# Side-chain recognition between a minibinder and an HMA domain-containing protein

The target was an HMA (heavy-metal-associated) domain-containing protein from Flavobacteriales.

Target sequence: MLFSVLTVQSVIGQETSTTITQEEKEELVNATFTVYGNCGMCKKRIEKAALSVDGVKEANWDVETKVLSVKFSDITFGENNYSINTVSEKIAAVGHDTQFNKASKDDYNALPGCCQYDRPENKTEEHNHNHKH

The starting design was a helical minibinder of 93 residues.

Starting sequence: SLRELLEVIREVIRRLKGPKRARRRARRFLRRIYRRVRRELERGGASRAERRRRLTRLYRRVERAQKKEKDKRVRRAYFKVRHRIFGEILKLD

The site on the target combined an acidic loop (E24 to E27), strand residues including V29 and F72, a largely helical stretch from D74 to I84, and a loop bearing Q99 and F100. The binder met it mainly through helix 4, with some help from helix 3. All structures and changes in binding described here were computed, not measured. In each round, mutations were made in the best binder so far, called the parent.

## 1. Position 76

Changing R to D at position 76, in helix 4, was predicted to impair binding severely. The arginine had formed salt bridges with the target's E24 and D74, hydrogen-bonded to the K25 backbone and rested against I75. The variant could not be placed reliably, probably because aspartate brought a negative charge into an already acidic patch.

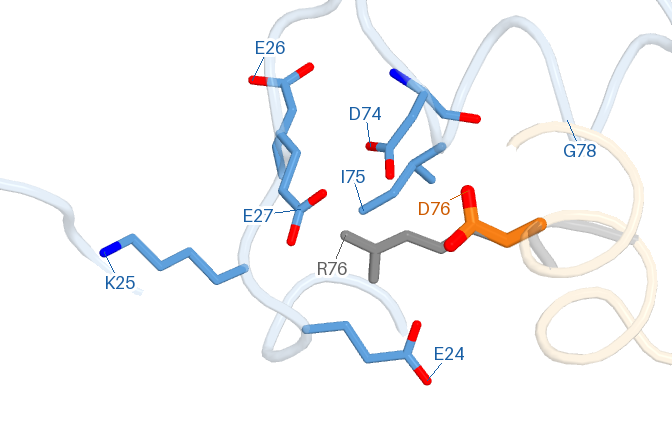
R to D at position 76, laid onto the parent's pose near the target's E24, K25, D74 and I75, with the old side chain gray, the new one orange and target residues blue. Each close-up shows one of several predicted models, with close polar atoms joined by dashes; the text goes by what most predictions agree on, which may be fewer bonds.

## 2. Positions 75 and 82

The pairing of R to L at position 75 with R to K at position 82 ranked about level with the parent. Leucine still lay against the target's E79, though it could not make arginine's hydrogen bond to that residue's backbone. Lysine preserved the hydrogen bond to the target's N81. The lost backbone bond appeared dispensable, and the parent was retained.

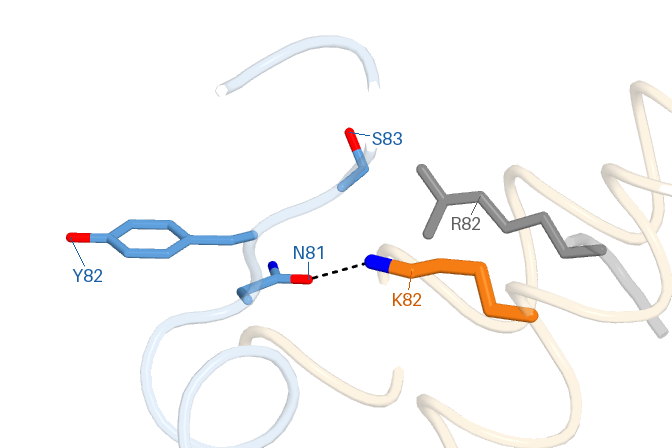
R to K at position 82, beside the target's N81, Y82 and S83.

## 3. Positions 76 and 79

With R to Y at position 76 and F to D at position 79, the design ranked far worse, and its placement became uncertain. The binder's F79 had nestled against the target's F72, D74, F77 and G78. Aspartate replaced that nonpolar ring with a charge close to D74, while tyrosine could not form the salt bridges of the binder's R76. Either mutation could have been responsible.

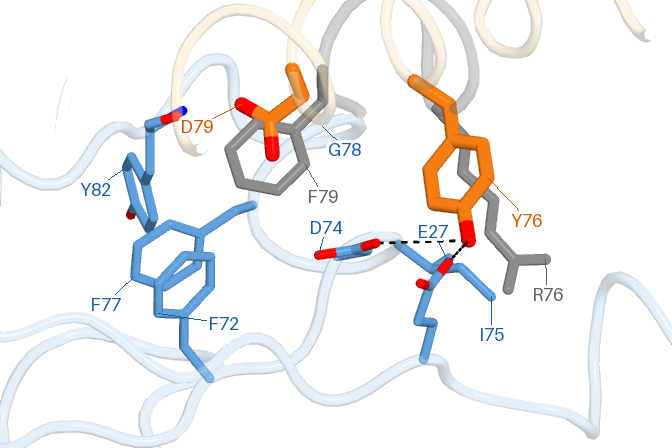
R to Y at position 76 and F to D at position 79, near the target's F72, D74, I75 and F77.

## 4. Position 75

Mutating R to P at position 75 left predicted binding essentially unchanged. Arginine's packing and backbone hydrogen bond with the target's E79 gave way to proline packing against G78. Proline usually disturbs a helix, but it may have been tolerated because it lay near the start of helix 4. The starting design remained the parent.

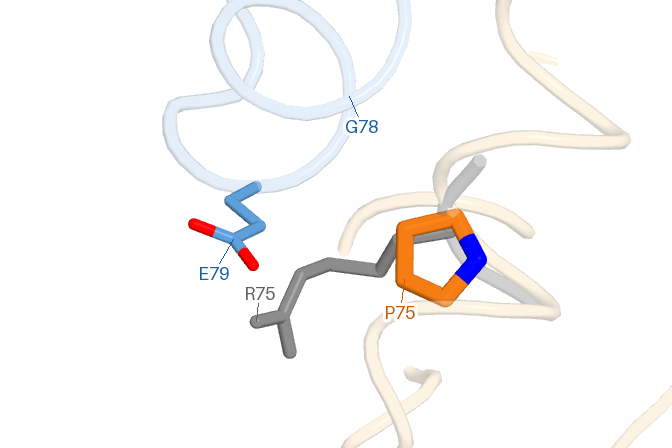
R to P at position 75, next to the target's G78 and E79.

## 5. Positions 76 and 90

A far worse ranking followed from R to D at position 76 combined with L to F at position 90. The parent's L90 had leaned on the target's F100, but the variant gave no dependable complex in which to examine the new ring. Aspartate at 76 had been comparably damaging alone, so little could be learned about phenylalanine at 90.

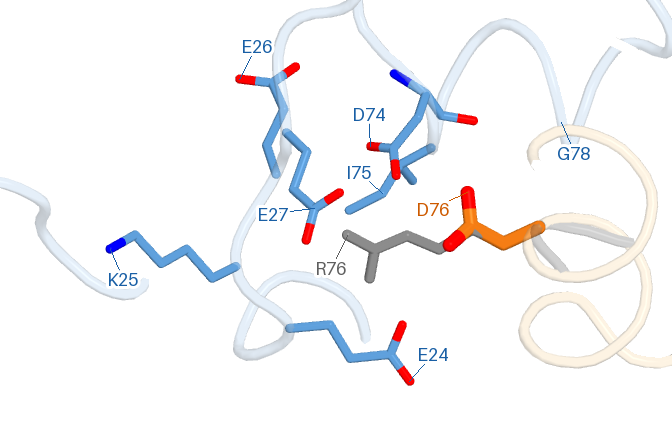
R to D at position 76, overlaid on the parent's pose by the target's E24, E27, D74 and I75.

## 6. Position 76

The mutation of R to L at position 76 ranked much the same as the parent and was not adopted. Leucine gave up the salt bridges and the hydrogen bond to the target's K25 backbone, yet packed against its E24, D74 and I75. Nonpolar contact evidently could stand in for ion pairing here. The trouble with aspartate therefore seemed to go beyond the loss of arginine's positive charge.

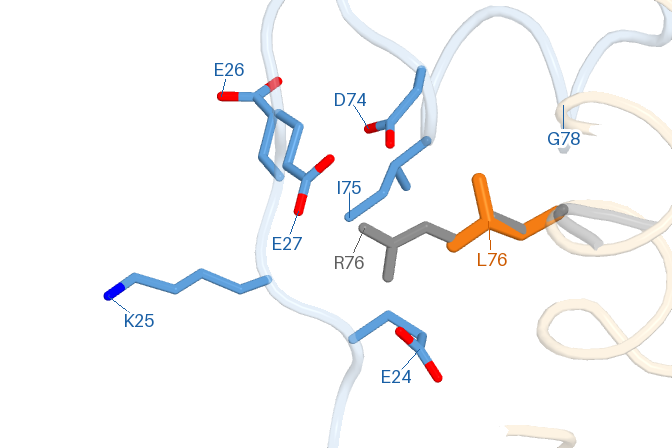
R to L at position 76, among the target's E24, K25, D74 and I75.

## 7. Position 63

In helix 3, E to R at position 63 was predicted to impair binding. The glutamate had only grazed the target's N81, and the arginine variant had no well-defined position on the target. So slight a contact did not explain the loss, although another positive charge may have been unwelcome in an arginine-rich helix.

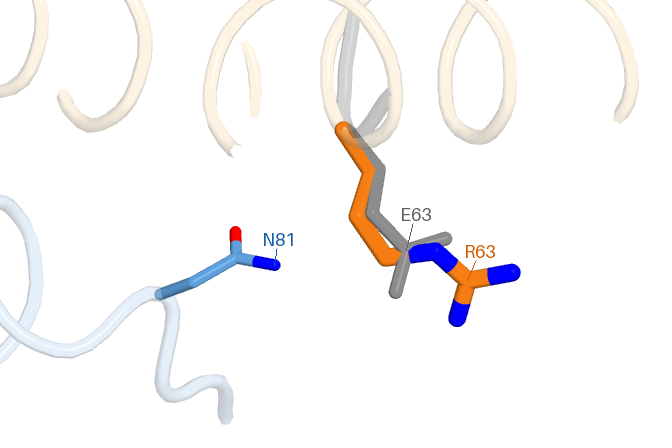
E to R at position 63, laid onto the parent's pose near the target's N81.

## 8. Position 79

Replacing F with K at position 79 ranked far worse. No trustworthy arrangement of the two proteins emerged. Although the target's D74 offered a possible charge partner, a flexible, charged chain was presumably a poor substitute for a flat ring against its F72, F77 and G78.

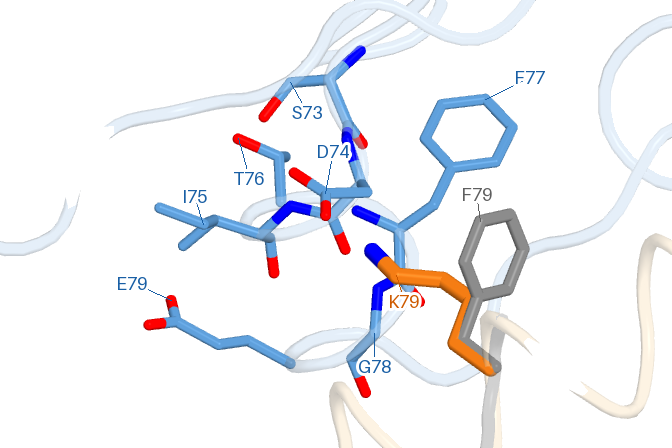
F to K at position 79, overlaid on the parent's pose beside the target's D74, F77, G78 and E79.

## 9. Position 79

F to L at position 79 was predicted to impair binding greatly. Leucine kept the position nonpolar, but this variant could not be placed with confidence either. Hydrophobicity alone thus seemed insufficient: the target's F72 and F77 may have favored an aromatic partner, and its G78, lacking a side chain, left room for a ring to lie close to the backbone.

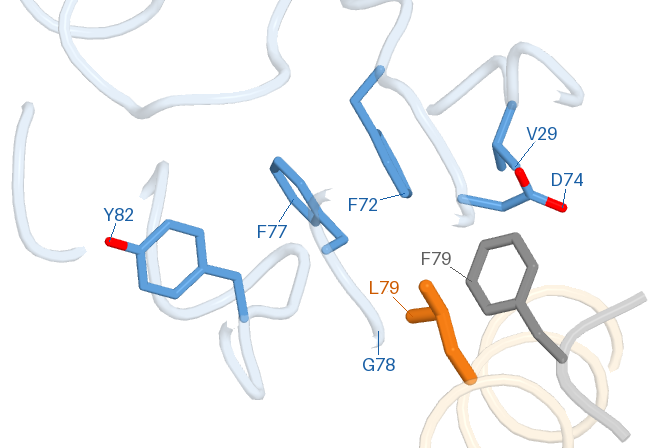
F to L at position 79, facing the target's V29, F72, F77 and G78.

## 10. Position 80

Changing K to L at position 80, in helix 4, was predicted to improve binding. Lysine had formed salt bridges with the target's E27 and D74, whereas leucine simply packed against D74. Elsewhere, the binder's Q66 stopped packing against the target's N81, and its R76 lost the salt bridge to E24.

These losses made the gain hard to explain from contacts alone. Exposed salt bridges often contribute little, because water competes for both charges, and a compact, helix-favoring leucine may have fitted better. This variant became the parent.

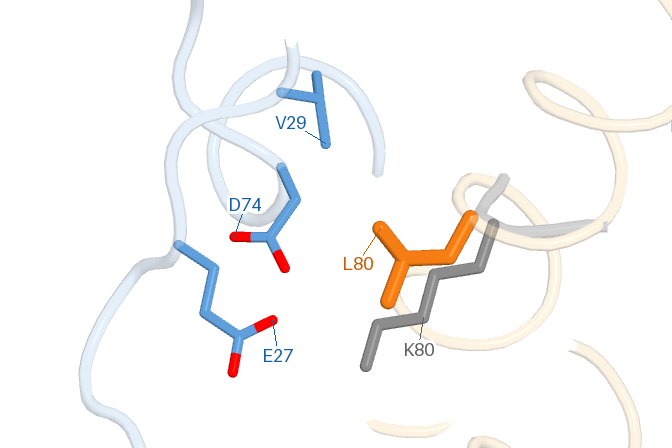
K to L at position 80, near the target's E27, V29 and D74.

## 11. Position 23

R to F at position 23, in helix 2, made no appreciable difference to the ranking. Neither side chain touched the target consistently. The binder's R73 and R76 picked up contacts with the target's E23, including a salt bridge from R73, but these brought no evident benefit and the mutation was set aside.

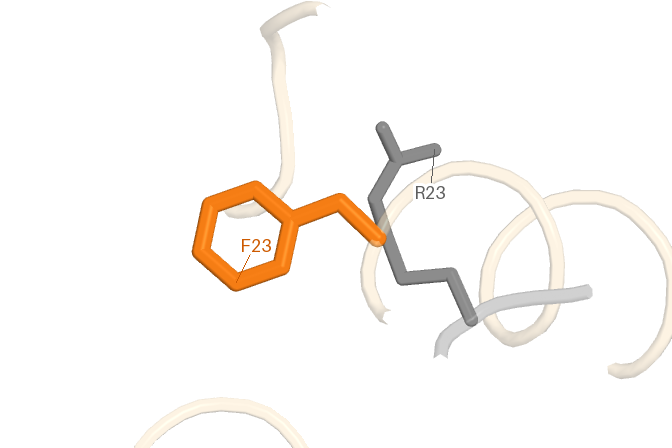
R to F at position 23, with no target residue close enough to be drawn.

## 12. Position 79

The design carrying F to M at position 79 ranked far below the parent. In that parent, the ring reached the target's V29 as well as F72, D74, F77 and G78. Methionine, though nonpolar and adaptable, yielded no reliable complex. Taken with leucine and lysine, it suggested that this surface required the breadth and rigidity of the ring.

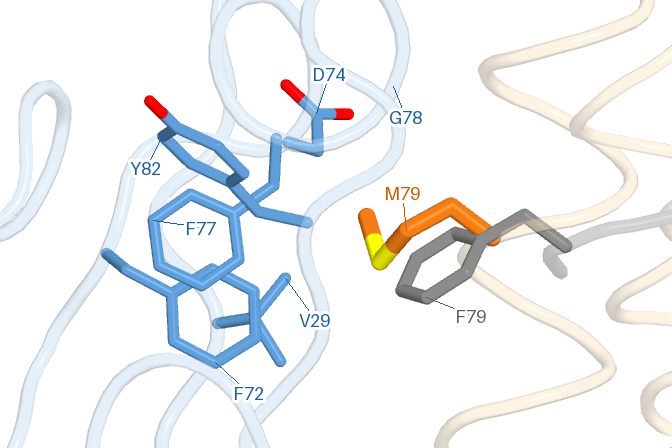
F to M at position 79, near the target's V29, F72, D74 and F77.

## 13. Position 80

A large impairment of binding was predicted for L to Y at position 80. Leucine had sat against the target's D74, while the tyrosine variant's binding geometry was left in doubt. Because both lysine and leucine had been accommodated, the bulky, rigid ring may have been too much for the space beside the target's V29 and D74.

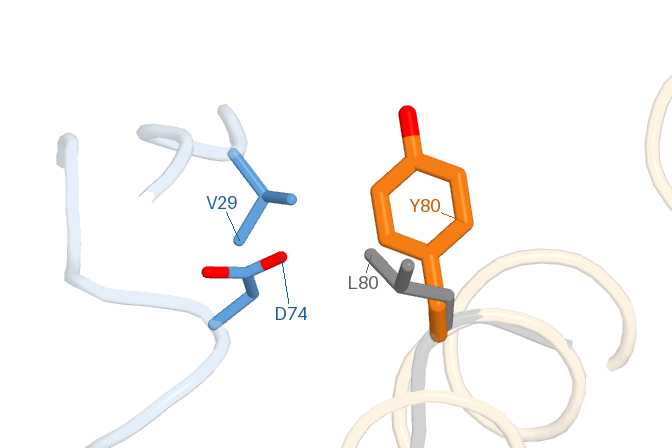
L to Y at position 80, laid onto the parent's pose by the target's V29 and D74.

## 14. Positions 60 and 75

Together, R to D at position 60 and R to K at position 75 were predicted to improve binding greatly. In helix 3, R60 had only brushed the target's terminal K132 and H133, and aspartate made no lasting contact. At 75, arginine's hydrogen bonds to the backbone of the target's G78 and E79 were replaced by lysine packing against both and hydrogen-bonding to N81. The binder's Q66 lost its own hydrogen bond to N81.

Lysine may have fitted this edge of the site better, and aspartate may have eased repulsion among the arginines of helix 3. Their contributions could not be separated, and both passed into the new parent.

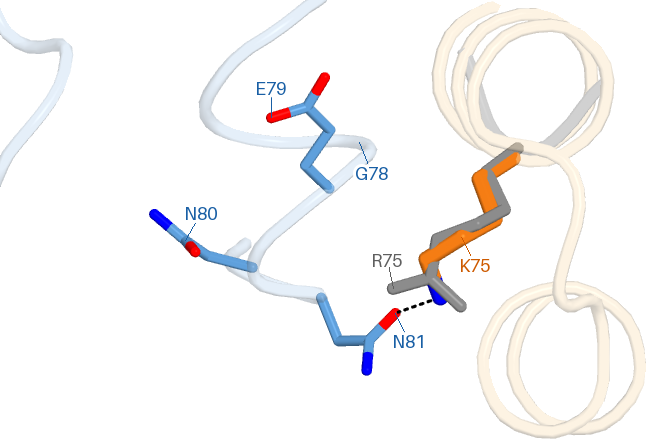
R to K at position 75, alongside the target's G78, E79 and N81.

## 15. Positions 82 and 90

The combination of R to A at position 82 and L to E at position 90 ranked far worse. Alanine lost arginine's hydrogen bond to the backbone of the target's Y82. Glutamate still lay against the target's F100 and added a hydrogen bond to Q99, while the binder's R73 lost a salt bridge to E24. Removing the polar anchor or putting a charge beside an aromatic ring could each have been costly.

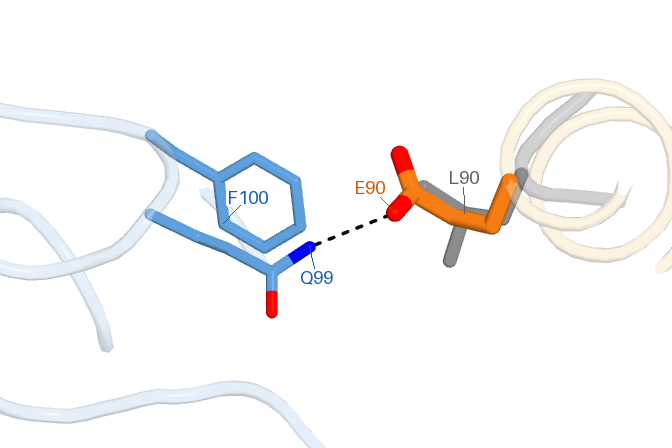
L to E at position 90, beside the target's Q99 and F100.

## 16. Positions 86 and 90

Predicted binding held roughly steady with F to H at position 86 and L to T at position 90. Histidine retained phenylalanine's packing against the target's I84 and F100, and threonine retained leucine's against F100, although the salt bridge from the binder's R73 to E24 was lost. This end of helix 4 apparently accepted smaller, more polar residues that preserved the packing. The parent stood.

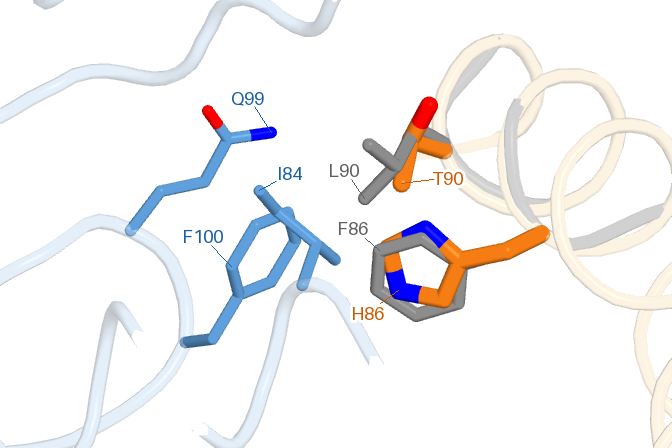
F to H at position 86 and L to T at position 90, with the parent laid onto the new pose near the target's I84, Q99 and F100.

## 17. Positions 59 and 76

Introducing Y to N at position 59 with R to I at position 76 was predicted to impair binding sharply. Asparagine lost the tyrosine's faint contact with the target's S83. Isoleucine kept the packing against the target's D74 and I75, but not arginine's salt bridges to E24 and D74 or its bond to the K25 backbone. The binder's R15 also parted from E27, and its L80 from D74.

Since leucine at 76 had been tolerated in an earlier parent, lost charge was an incomplete explanation. Isoleucine's branching near the backbone, or the removal of tyrosine from helix 3, may have mattered.

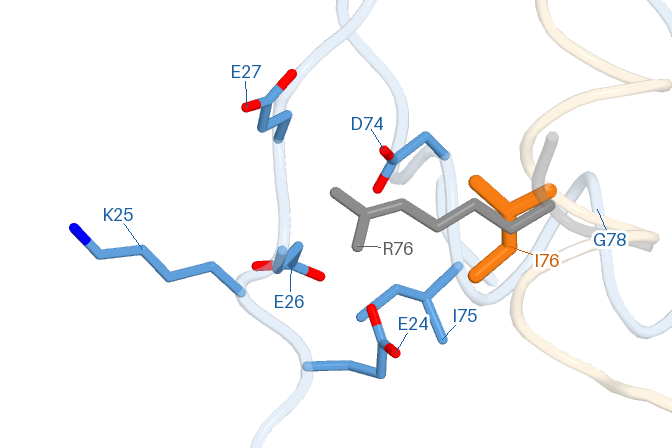
R to I at position 76, near the target's E24, K25, D74 and I75.

## 18. Positions 75 and 85

K to R at position 75, accompanied by I to L at position 85, ranked far worse than the parent. The restored arginine scarcely reached the target's G78 and E79 and lacked lysine's hydrogen bond to N81. The binder's Q66 and R82 bonded to N81 instead, and its R73 lost the salt bridge to E24. Neither residue at 85 had a persistent target contact. The result was consistent with a preference for lysine at 75, though an effect of L85 within the binder could not be excluded.

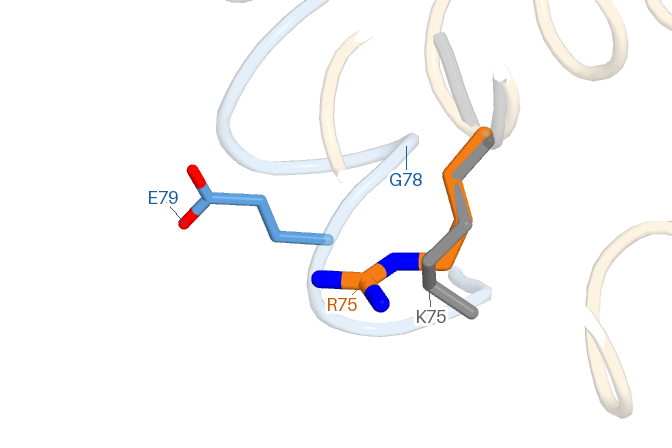
K to R at position 75, with the parent laid onto the new pose by the target's G78 and E79.

## 19. Positions 22 and 57

The ranking scarcely moved with A to S at position 22 and R to E at position 57. These positions, in helices 2 and 3, made no sustained contact with the target before or after mutation. A new salt bridge from the binder's R73 to the target's E23 offered no clear advantage, and the parent was kept.

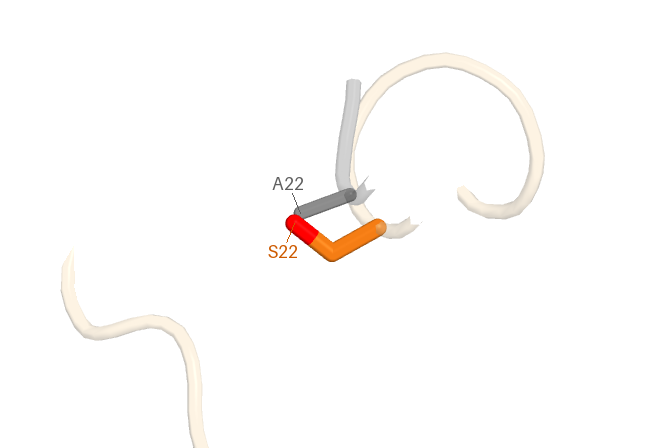
A to S at position 22, with the parent laid onto the new pose and no target residue near enough to be drawn.

## The resulting design

The best design came from round 14 and carried R to D at position 60, R to K at position 75 and K to L at position 80. It ranked far better than the start, and its interface was predicted with confidence.

Final sequence: SLRELLEVIREVIRRLKGPKRARRRARRFLRRIYRRVRRELERGGASRAERRRRLTRLYDRVERAQKKEKDKRVKRAYFLVRHRIFGEILKLD

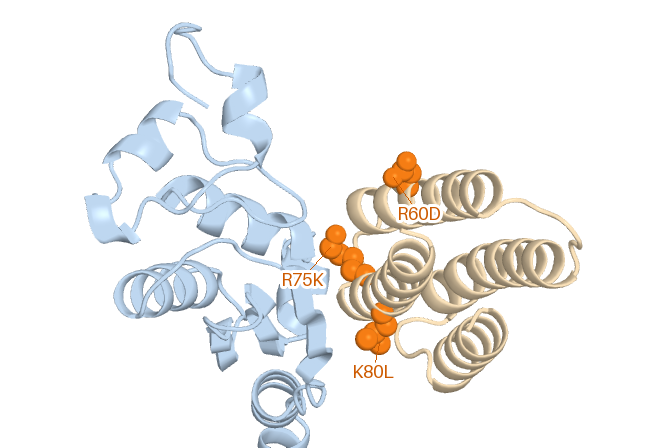
The whole final complex, with the target pale blue, the binder pale orange and the side chains that differ from the start shown as orange spheres.

## What the target asked of a binder

The predictions favored an interface carried by helix 4 and centered on phenylalanine at binder position 79, against the target's F72, D74, F77 and G78. Even nonpolar replacements fared badly there. Beside it, position 80 did best with leucine against the target's D74, and position 76 suited arginine facing E24 and D74, with leucine tolerated in the starting design.

Lysine at 75, reaching the target's G78, E79 and N81, was favored in combination with aspartate at 60. A long hydrogen-bond donor at 82 appeared worth keeping, while 86 and 90 accepted uncharged residues of differing size that maintained packing around the target's F100. The binder's H83, which touched the target's V29, N30 and I84, was never varied.

The predictions argued against aspartate at 76, tyrosine at 80, arginine at 63 and losing the ring at 79. Alanine at 82 with glutamate at 90, asparagine at 59 with isoleucine at 76, and arginine at 75 with leucine at 85 were disfavored as pairs. On this acidic site, well-fitting side chains appeared to matter more to predicted binding than additional salt bridges.